Target, an integron protein (possibly just one domain) from an unclassified Methylobacterium: MNVPILMRGAIGEDACSETGKVIEVDPGIESFLPVQSGPGETPFREIGRLHNGDAVKVCEKIGPWIGIVYGSAPLGCRTTILVPVEQAYTGPCDHGWIMARNVNIDTK

Starting binder, a nanobody: QVQLVESGGGLVRPGGSLRLSCAASGSISSLFFMGWYRQAPGKQRELVARIFSSGYLEYADSVKGRFTISRDNAKNAVYLQMNSLKPEDTAVYYCNAIDISGEPKEYWGQGTQVTVSS

Backbone model:
């Protein structure tokens, strides 16, 4: 079960303009933060993995969960709003859901 | 704590139409999304359409332009209008919902058979 990252904003704006770094990943045997297919645990599932210090772009927030775009692509992740309606992210970068507590938002 | 009951399935010829209904035992306004999955014999269950609490709609590519999902909060119901039906639309159609207000809770209906055959 996958929940799309919805992009919102005015035409020409970056829908995911807030950036941050992954923090507070437990240093246990598996030192990674699961990226979920939706804003929660079961029935959502792990679709990616992040580590402390990994960069993320924040696109939306639902309760304690944030929808993120991460990774890189040759021409960028393409998070700019092109039409004046709410749309799913369909760009070339990875996307998914993590808890807001695991992200430290970058200062300007 | 939410029960989902589908209705409106049946046998129809190619090119025909059906309207599926999904009635919920509780308020659907608190559900994060509701929608329809389908499963043909020997295949995995696949998303057909869903409507989010925000009003965002999502359709499988195979049904875009032919199927329309809608919601009526007053009647605690979600509908799937299926037009231009094809033999490949033959499946059991399941109503599905998720509540994420606390720990996520997923709900499934019992399913309704849709058969499209000449």
């Amino acid at each position: 079960m996958n929940v799309p990252i919805l992009m919102r904003g005015a035409i020409g704006e970056d829908a995911c303009s807030e950036t941050g770094k992954v923090i507070e990943v437990d240093p246990g045997i598996e030192s990674f933060l699961p990226v979920q297919s939706g804003p929660g645990e079961t029935p959502f599932r792990e679709i990616g993995r992040l580590h402390n210090g990994d960069a993320v772009k924040v696109c939306e927030k639902i309760g304690p969960w944030i929808g993120i775009v991460y990774g890189s692509a040759p021409l960028g992740c393409r998070t700019t709003i092109l039409v004046p309606v709410e749309q799913a992210y369909t760009g070339p970068c990875d996307h998914g859901w993590i808890m807001a507590r695991n992200v430290n938002i970058d200062t300007k | 704590q939410v029960q989902l009951v589908e209705s409106g399935g049946g046998l129809v010829r190619p090119g025909g139409s059906l309207r599926l209904s999904c009635a919920a035992s509780g308020s659907i306004s608190s559900l994060f999304f509701m929608g329809w999955y389908r499963q043909a014999p020997g295949k995995q269950r696949e998303l057909v359409a869903r409507i989010f609490s925000s009003g965002y709609l999502e359709y499988a590519d195979s049904v875009k332009g032919r199927f329309t999902i809608s919601r009526d909060n007053a009647k605690n119901a979600v509908y799937l209008q299926m037009n231009s039906l094809k033999p490949e639309d033959t499946a059991v159609y399941y109503c599905n919902a998720i509540d994420i207000s606390g720990e996520p809770k997923e709900y499934w209906g019992q399913g309704t058979q849709v058969t499209v055959s000449s």

The site was mostly loops: the target's N-terminal stretch from Met1 to Leu6, Pro39 to Phe44, and Glu86 to Ala88, with Glu60 and Ile62 on strands. Numbering is sequential along each chain, with no antibody scheme applied. Every structure here, and every call on whether binding rose, fell or held, came from computation, not measurement. Each mutant was built on and compared with the best so far, which I'll call the working design.

The first replacement was I100V in CDR3, where the binder's Ile100 lay against target Phe44. The predicted outcome for target engagement was an improvement. Val100 kept Phe44 and also met Pro39, so the shorter branched side chain may have settled better between them. It was carried forward.

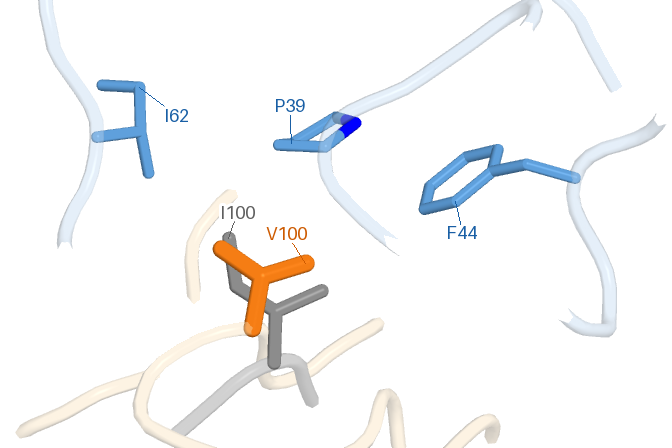
I100V near target Pro39, Phe44 and Ile62, with the old side chain gray, the new one orange and target residues blue. Dashes in these pictures mark polar contacts in a single prediction; some don't hold up in repeat predictions, and the text doesn't count them.

Next came Y56F with I98L. In CDR2, Tyr56 rested on target Leu6 and Gln87, while CDR3's Ile98 touched Met1, Pro43 and Phe44. With this pair, modelled binding got far worse. Phe56 added Glu86 and Ala88, but Leu98 kept only Phe44, Val100 traded Pro39 and Phe44 for Ile62, and Phe32 lost Pro39. Disturbed CDR3 packing was a plausible cause, though neither replacement was isolated.

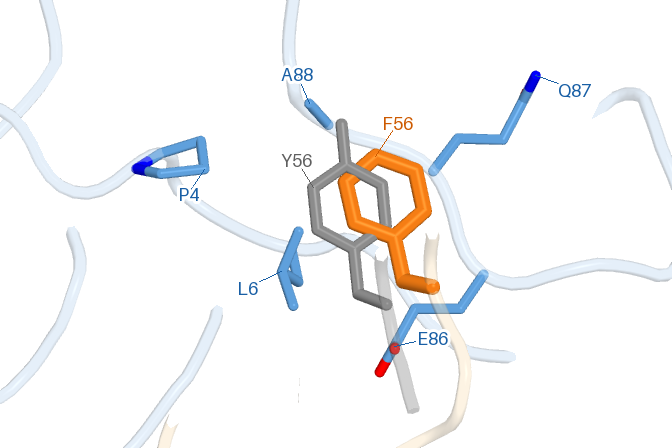
Y56F beside target Leu6, Glu86, Gln87 and Ala88.

Y56R alone exchanged the ring lying on target Leu6 and Gln87 for a long, charged side chain. Predicted affinity turned out much lower. The mutant could not be placed reliably on the target, suggesting that a flat ring suited this spot better than a flexible cation, even with Glu86 nearby.

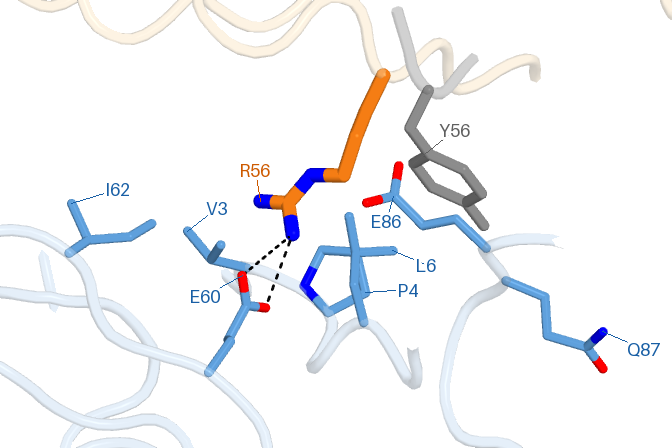
Y56R with target Leu6, Glu60, Glu86 and Gln87.

Y56W put a larger ring at that same contact with Leu6 and Gln87. This binder was predicted to stick less well than the working design. Trp56 kept both partners and reached Glu86, so the contacts didn't explain the drop. The indole may simply have been an awkward fit.

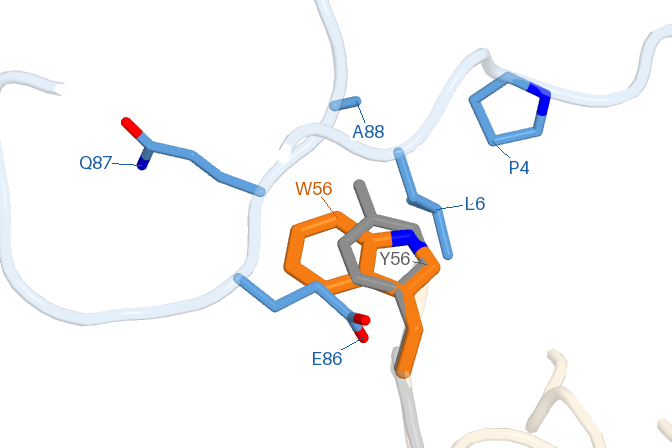
Y56W next to target Leu6, Glu86 and Gln87.

Over in CDR1, F32L replaced a ring that sat against target Val3, Pro39 and Ile62. According to the prediction, it left the binder about as good at holding the target. Leu32 kept Val3 and Pro39 but not Ile62, while Ile98 slipped off Pro43 and Phe44, and Val100 off Pro39. Those losses cost surprisingly little, and an aromatic seemed optional at 32. The working design kept Phe32.

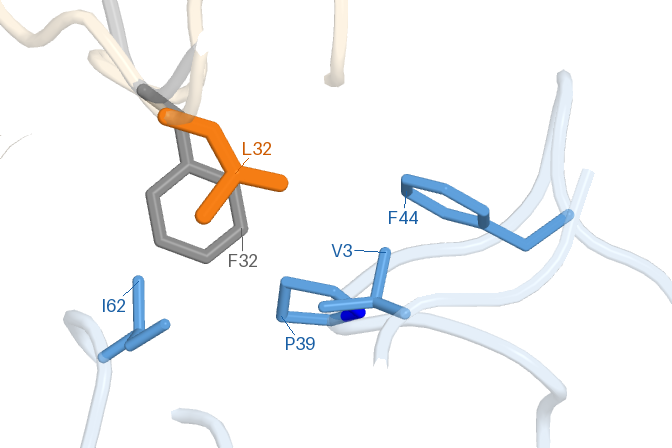
F32L among target Val3, Pro39, Phe44 and Ile62.

F32Y and Y56K changed both the ring on target Val3, Pro39 and Ile62 and the ring on Leu6 and Gln87. The computed result was a large loss of engagement, and no dependable binding geometry emerged. Lys56 may have shared arginine's problem, or the added hydroxyl at 32 may have suited its greasy surroundings poorly.

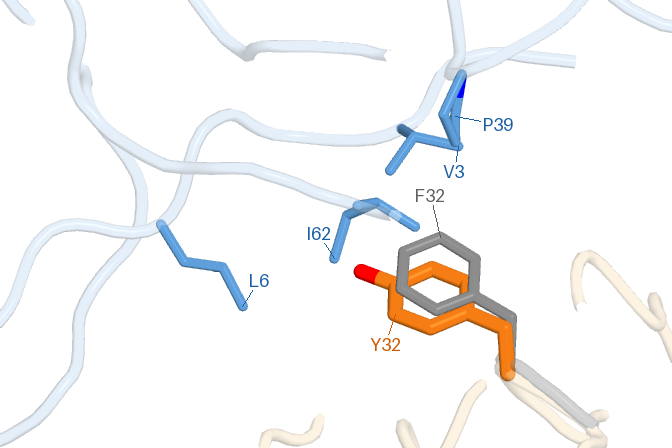
F32Y near target Val3, Pro39 and Ile62, overlaid on the earlier design's pose.

Another mutant combined F33W, at a CDR1 residue touching target Met1, with Y56F at the Leu6 and Gln87 contact. Here, predicted binding stayed roughly where it was. Trp33 extended to Val3 and Phe44, and Phe56 kept the tyrosine's partners. Unless the two effects cancelled, the hydroxyl at 56 was dispensable, which cast more suspicion on I98L in the earlier pair. Neither replacement was kept.

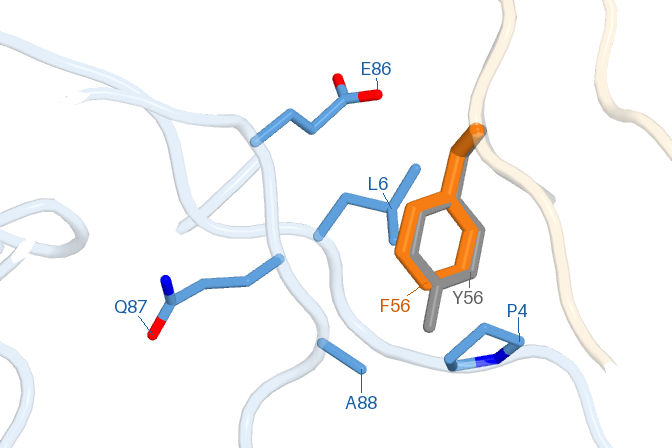
Y56F with target Pro4, Leu6, Glu86 and Gln87.

S54V altered a CDR2 serine that hydrogen-bonded to target Glu86. Computed affinity came out far lower, with no convincing model of the complex. Valine cannot make that side-chain hydrogen bond, and a branched hydrophobe was probably a poor neighbor for the carboxylate.

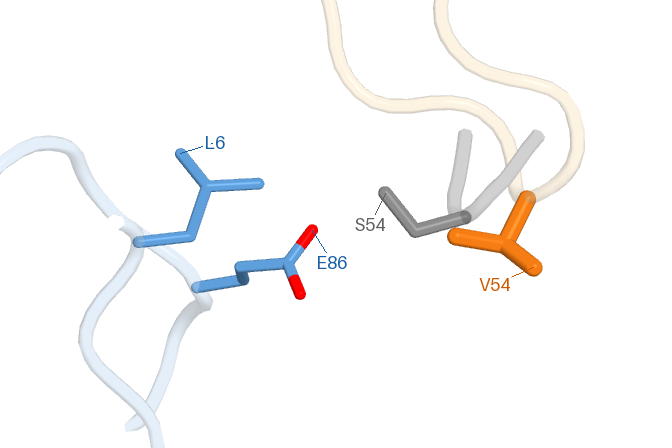
S54V near target Leu6 and Glu86, overlaid on the earlier design's pose.

P104S and E106G both fell in CDR3, where Pro104 touched target Gly40, Pro43 and Phe44, and Glu106 lay against Met1 and Pro43. The double mutant was expected to stick much more weakly than the working design. Its position on the target was uncertain. Both replacements removed packing surface and allowed more backbone freedom, so either could have loosened the loop.

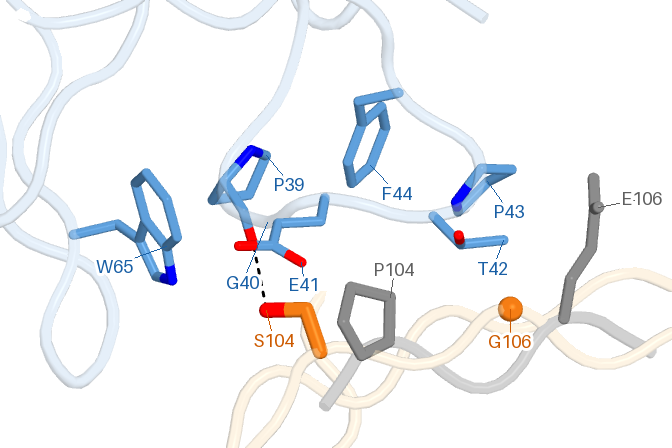
P104S and E106G along the target loop from Pro39 to Phe44.

R50Y came together with Y56W and I98L. CDR2's Arg50 hydrogen-bonded to the backbone of target Asn2, Tyr56 covered Leu6 and Gln87, and Ile98 met Met1, Pro43 and Phe44. The prediction made this binder far worse at holding the target and gave it no trustworthy placement. Losing the backbone bond may have hurt, but Y56W had already been unfavorable alone and I98L was suspect.

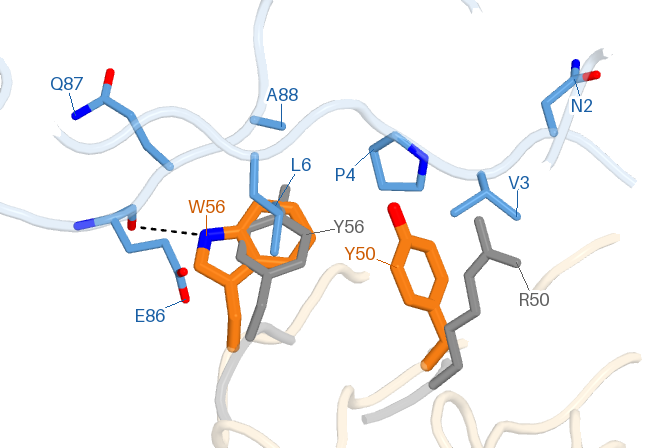
Y56W and R50Y with target Asn2, Pro4, Leu6 and Gln87.

F52L, Y56L and I98T replaced the CDR2 rings on target Pro4 and on Leu6 and Gln87, plus the isoleucine on Met1, Pro43 and Phe44. The modelled effect on engagement was a steep loss, leaving no reliable contacts to read. Each side chain had become smaller, so thinner hydrophobic packing was a reasonable guess.

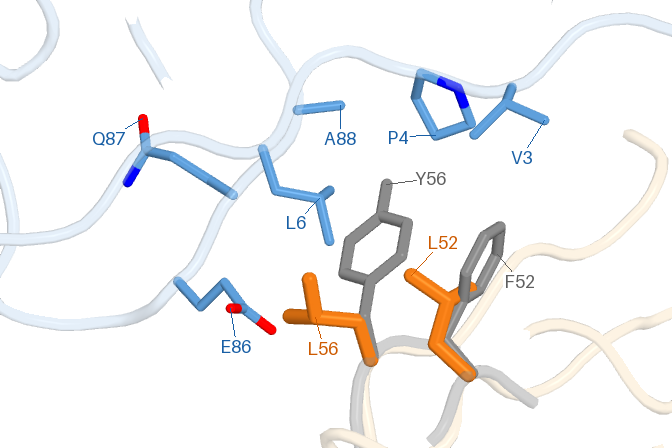
Y56L and F52L near target Pro4, Leu6 and Gln87, overlaid on the earlier design's pose.

Then came S54N, Y56V and P104V. The old residues supplied, respectively, the hydrogen bond to target Glu86, the ring on Leu6 and Gln87, and the packing on Gly40, Pro43 and Phe44. For this set, predicted binding got much worse, and the arrangement of the complex was unresolved. Asparagine can still donate a hydrogen bond, so I suspected the lost ring or proline, without being able to separate the three.

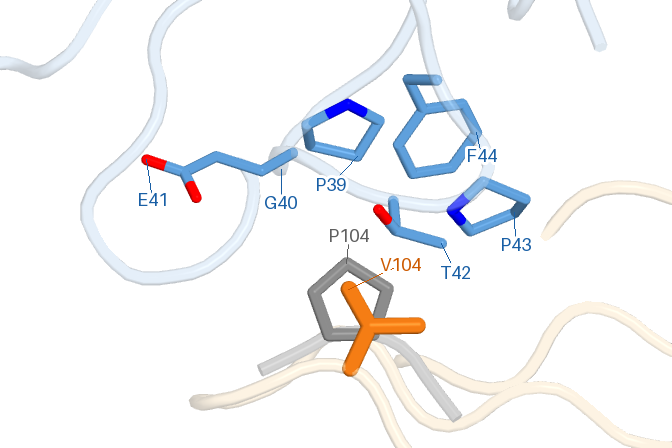
P104V beside target Gly40, Thr42, Pro43 and Phe44.

F32I, N96G and I98S involved the ring on target Val3, Pro39 and Ile62, a CDR3 asparagine that only grazed Met1, and the isoleucine on Met1, Pro43 and Phe44. Expected affinity turned out far lower, with no credible docked structure. Glycine and serine probably left the Met1 region poorly covered, although Ile32 could also have contributed.

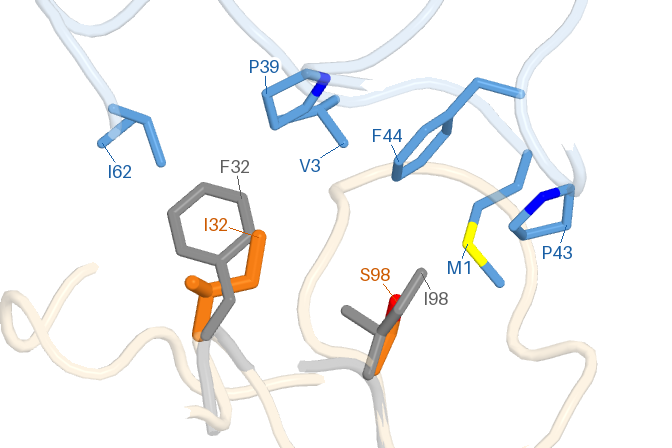
F32I and I98S near target Met1, Val3, Pro39 and Phe44, overlaid on the earlier design's pose.

S54K and N96M changed the serine bonded to target Glu86 and the asparagine at the fringe of Met1. The binder bearing them was predicted to stick better than the working design. Lys54 formed a salt bridge with Glu60, and Met96 packed against Met1. Unlike valine, lysine offered reach and a complementary charge in this acidic corner, while methionine gave Met1 a nonpolar partner. Either or both could have produced the gain, and both were carried forward.

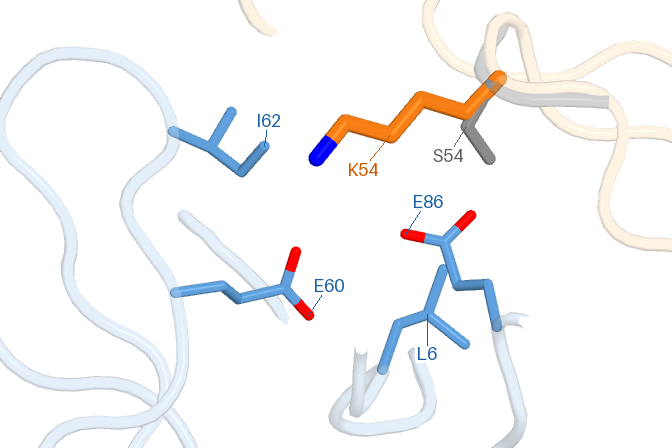
S54K with target Leu6, Glu60, Ile62 and Glu86.

K54S, D99S and V100I followed. Lys54 was paired with target Glu60, CDR3's Asp99 had no consistent partner on the target, and Val100 touched Pro39 and Phe44. By the prediction, this mutant was much worse at holding the target, and its binding mode was unclear. It gave up the salt bridge and undid the favorable valine. However, the starting design had docked with Ser54 and Ile100, so Asp99 may also have mattered, perhaps by shaping the loop.

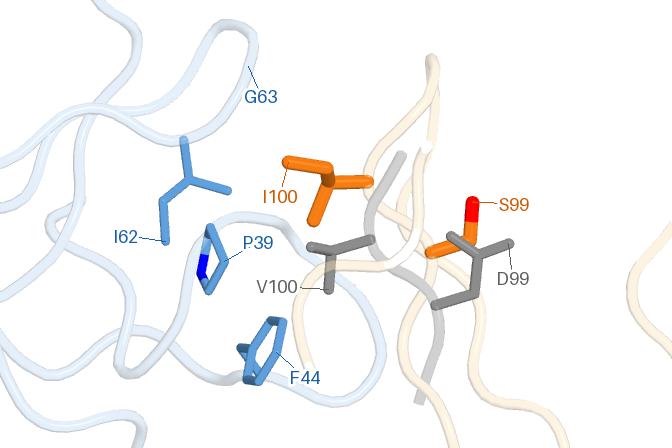
V100I and D99S near target Pro39, Phe44 and Ile62.

F32L returned, this time with S53K and L57K. Phe32 lay on target Val3, Pro39 and Ile62, whereas CDR2's Ser53 and Leu57 made no lasting target contact. The computed outcome for engagement was an improvement. Leu32 kept Val3 and Pro39, and neither new lysine found a steady partner, but Lys54 now also packed on Leu6 and Glu86, and Tyr56 reached Ala88. Since F32L alone had been neutral on an earlier background, the lysines may have helped by adjusting CDR2 or adding positive charge near the target's glutamates. All three joined the working design.

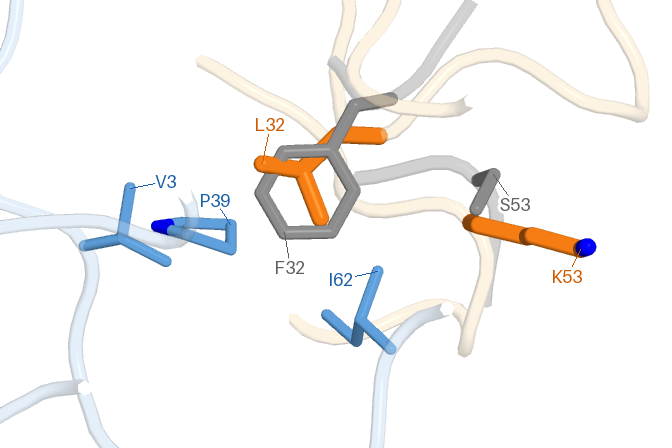
F32L and S53K with target Val3, Pro39 and Ile62.

F33I and I98Q replaced the ring on target Met1 and the isoleucine on Met1, Pro43 and Phe44. With these, modelled binding got far worse, and no well-defined complex was obtained. A polar amide probably suited that nonpolar patch badly, though the loss of the ring at 33 could have been responsible too.

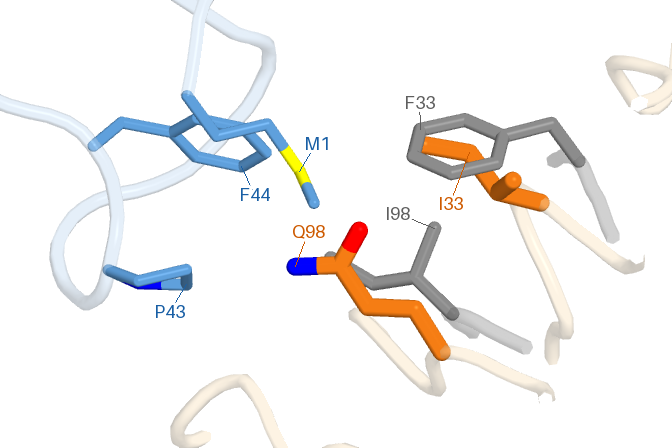
I98Q and F33I beside target Met1, Pro43 and Phe44.

The best design overall carried F32L, S53K, S54K, L57K, N96M and I100V. It was predicted to bind far better than the starting nanobody, with a confidently modelled interface.

Final sequence: QVQLVESGGGLVRPGGSLRLSCAASGSISSLLFMGWYRQAPGKQRELVARIFKKGYKEYADSVKGRFTISRDNAKNAVYLQMNSLKPEDTAVYYCMAIDVSGEPKEYWGQGTQVTVSS

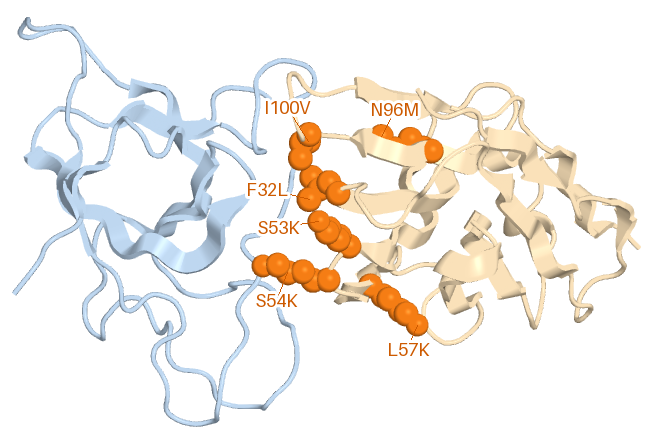
The whole final complex, with the target pale blue, the binder pale orange and side chains that differ from the start as orange spheres.

For this target, the predictions favored nonpolar cover over Met1 and the Pro39 to Phe44 loop. On the binder, that meant an aromatic at 33, Met96, Ile98, valine rather than isoleucine at 100, and Pro104, with Glu106 packed alongside. Leucine or phenylalanine served at 32, against target Val3 and Pro39. In CDR2, the favored arrangement had Arg50 bonded to the target's Asn2 backbone, Phe52 on Pro4 and Leu6, a tyrosine-sized ring at 56 on Leu6 and Gln87, and Lys54 reaching Glu60, with lysines at 53 and 57 as possible indirect help.

The clearest things to avoid, each predicted to weaken binding on its own, were arginine or tryptophan at binder position 56 and valine at 54. Every mutant that replaced Arg50, Phe52, Ile98, Asp99, Pro104 or Glu106 also fared badly in the predictions, but always alongside other replacements, so the case for keeping any one of those residues was less certain.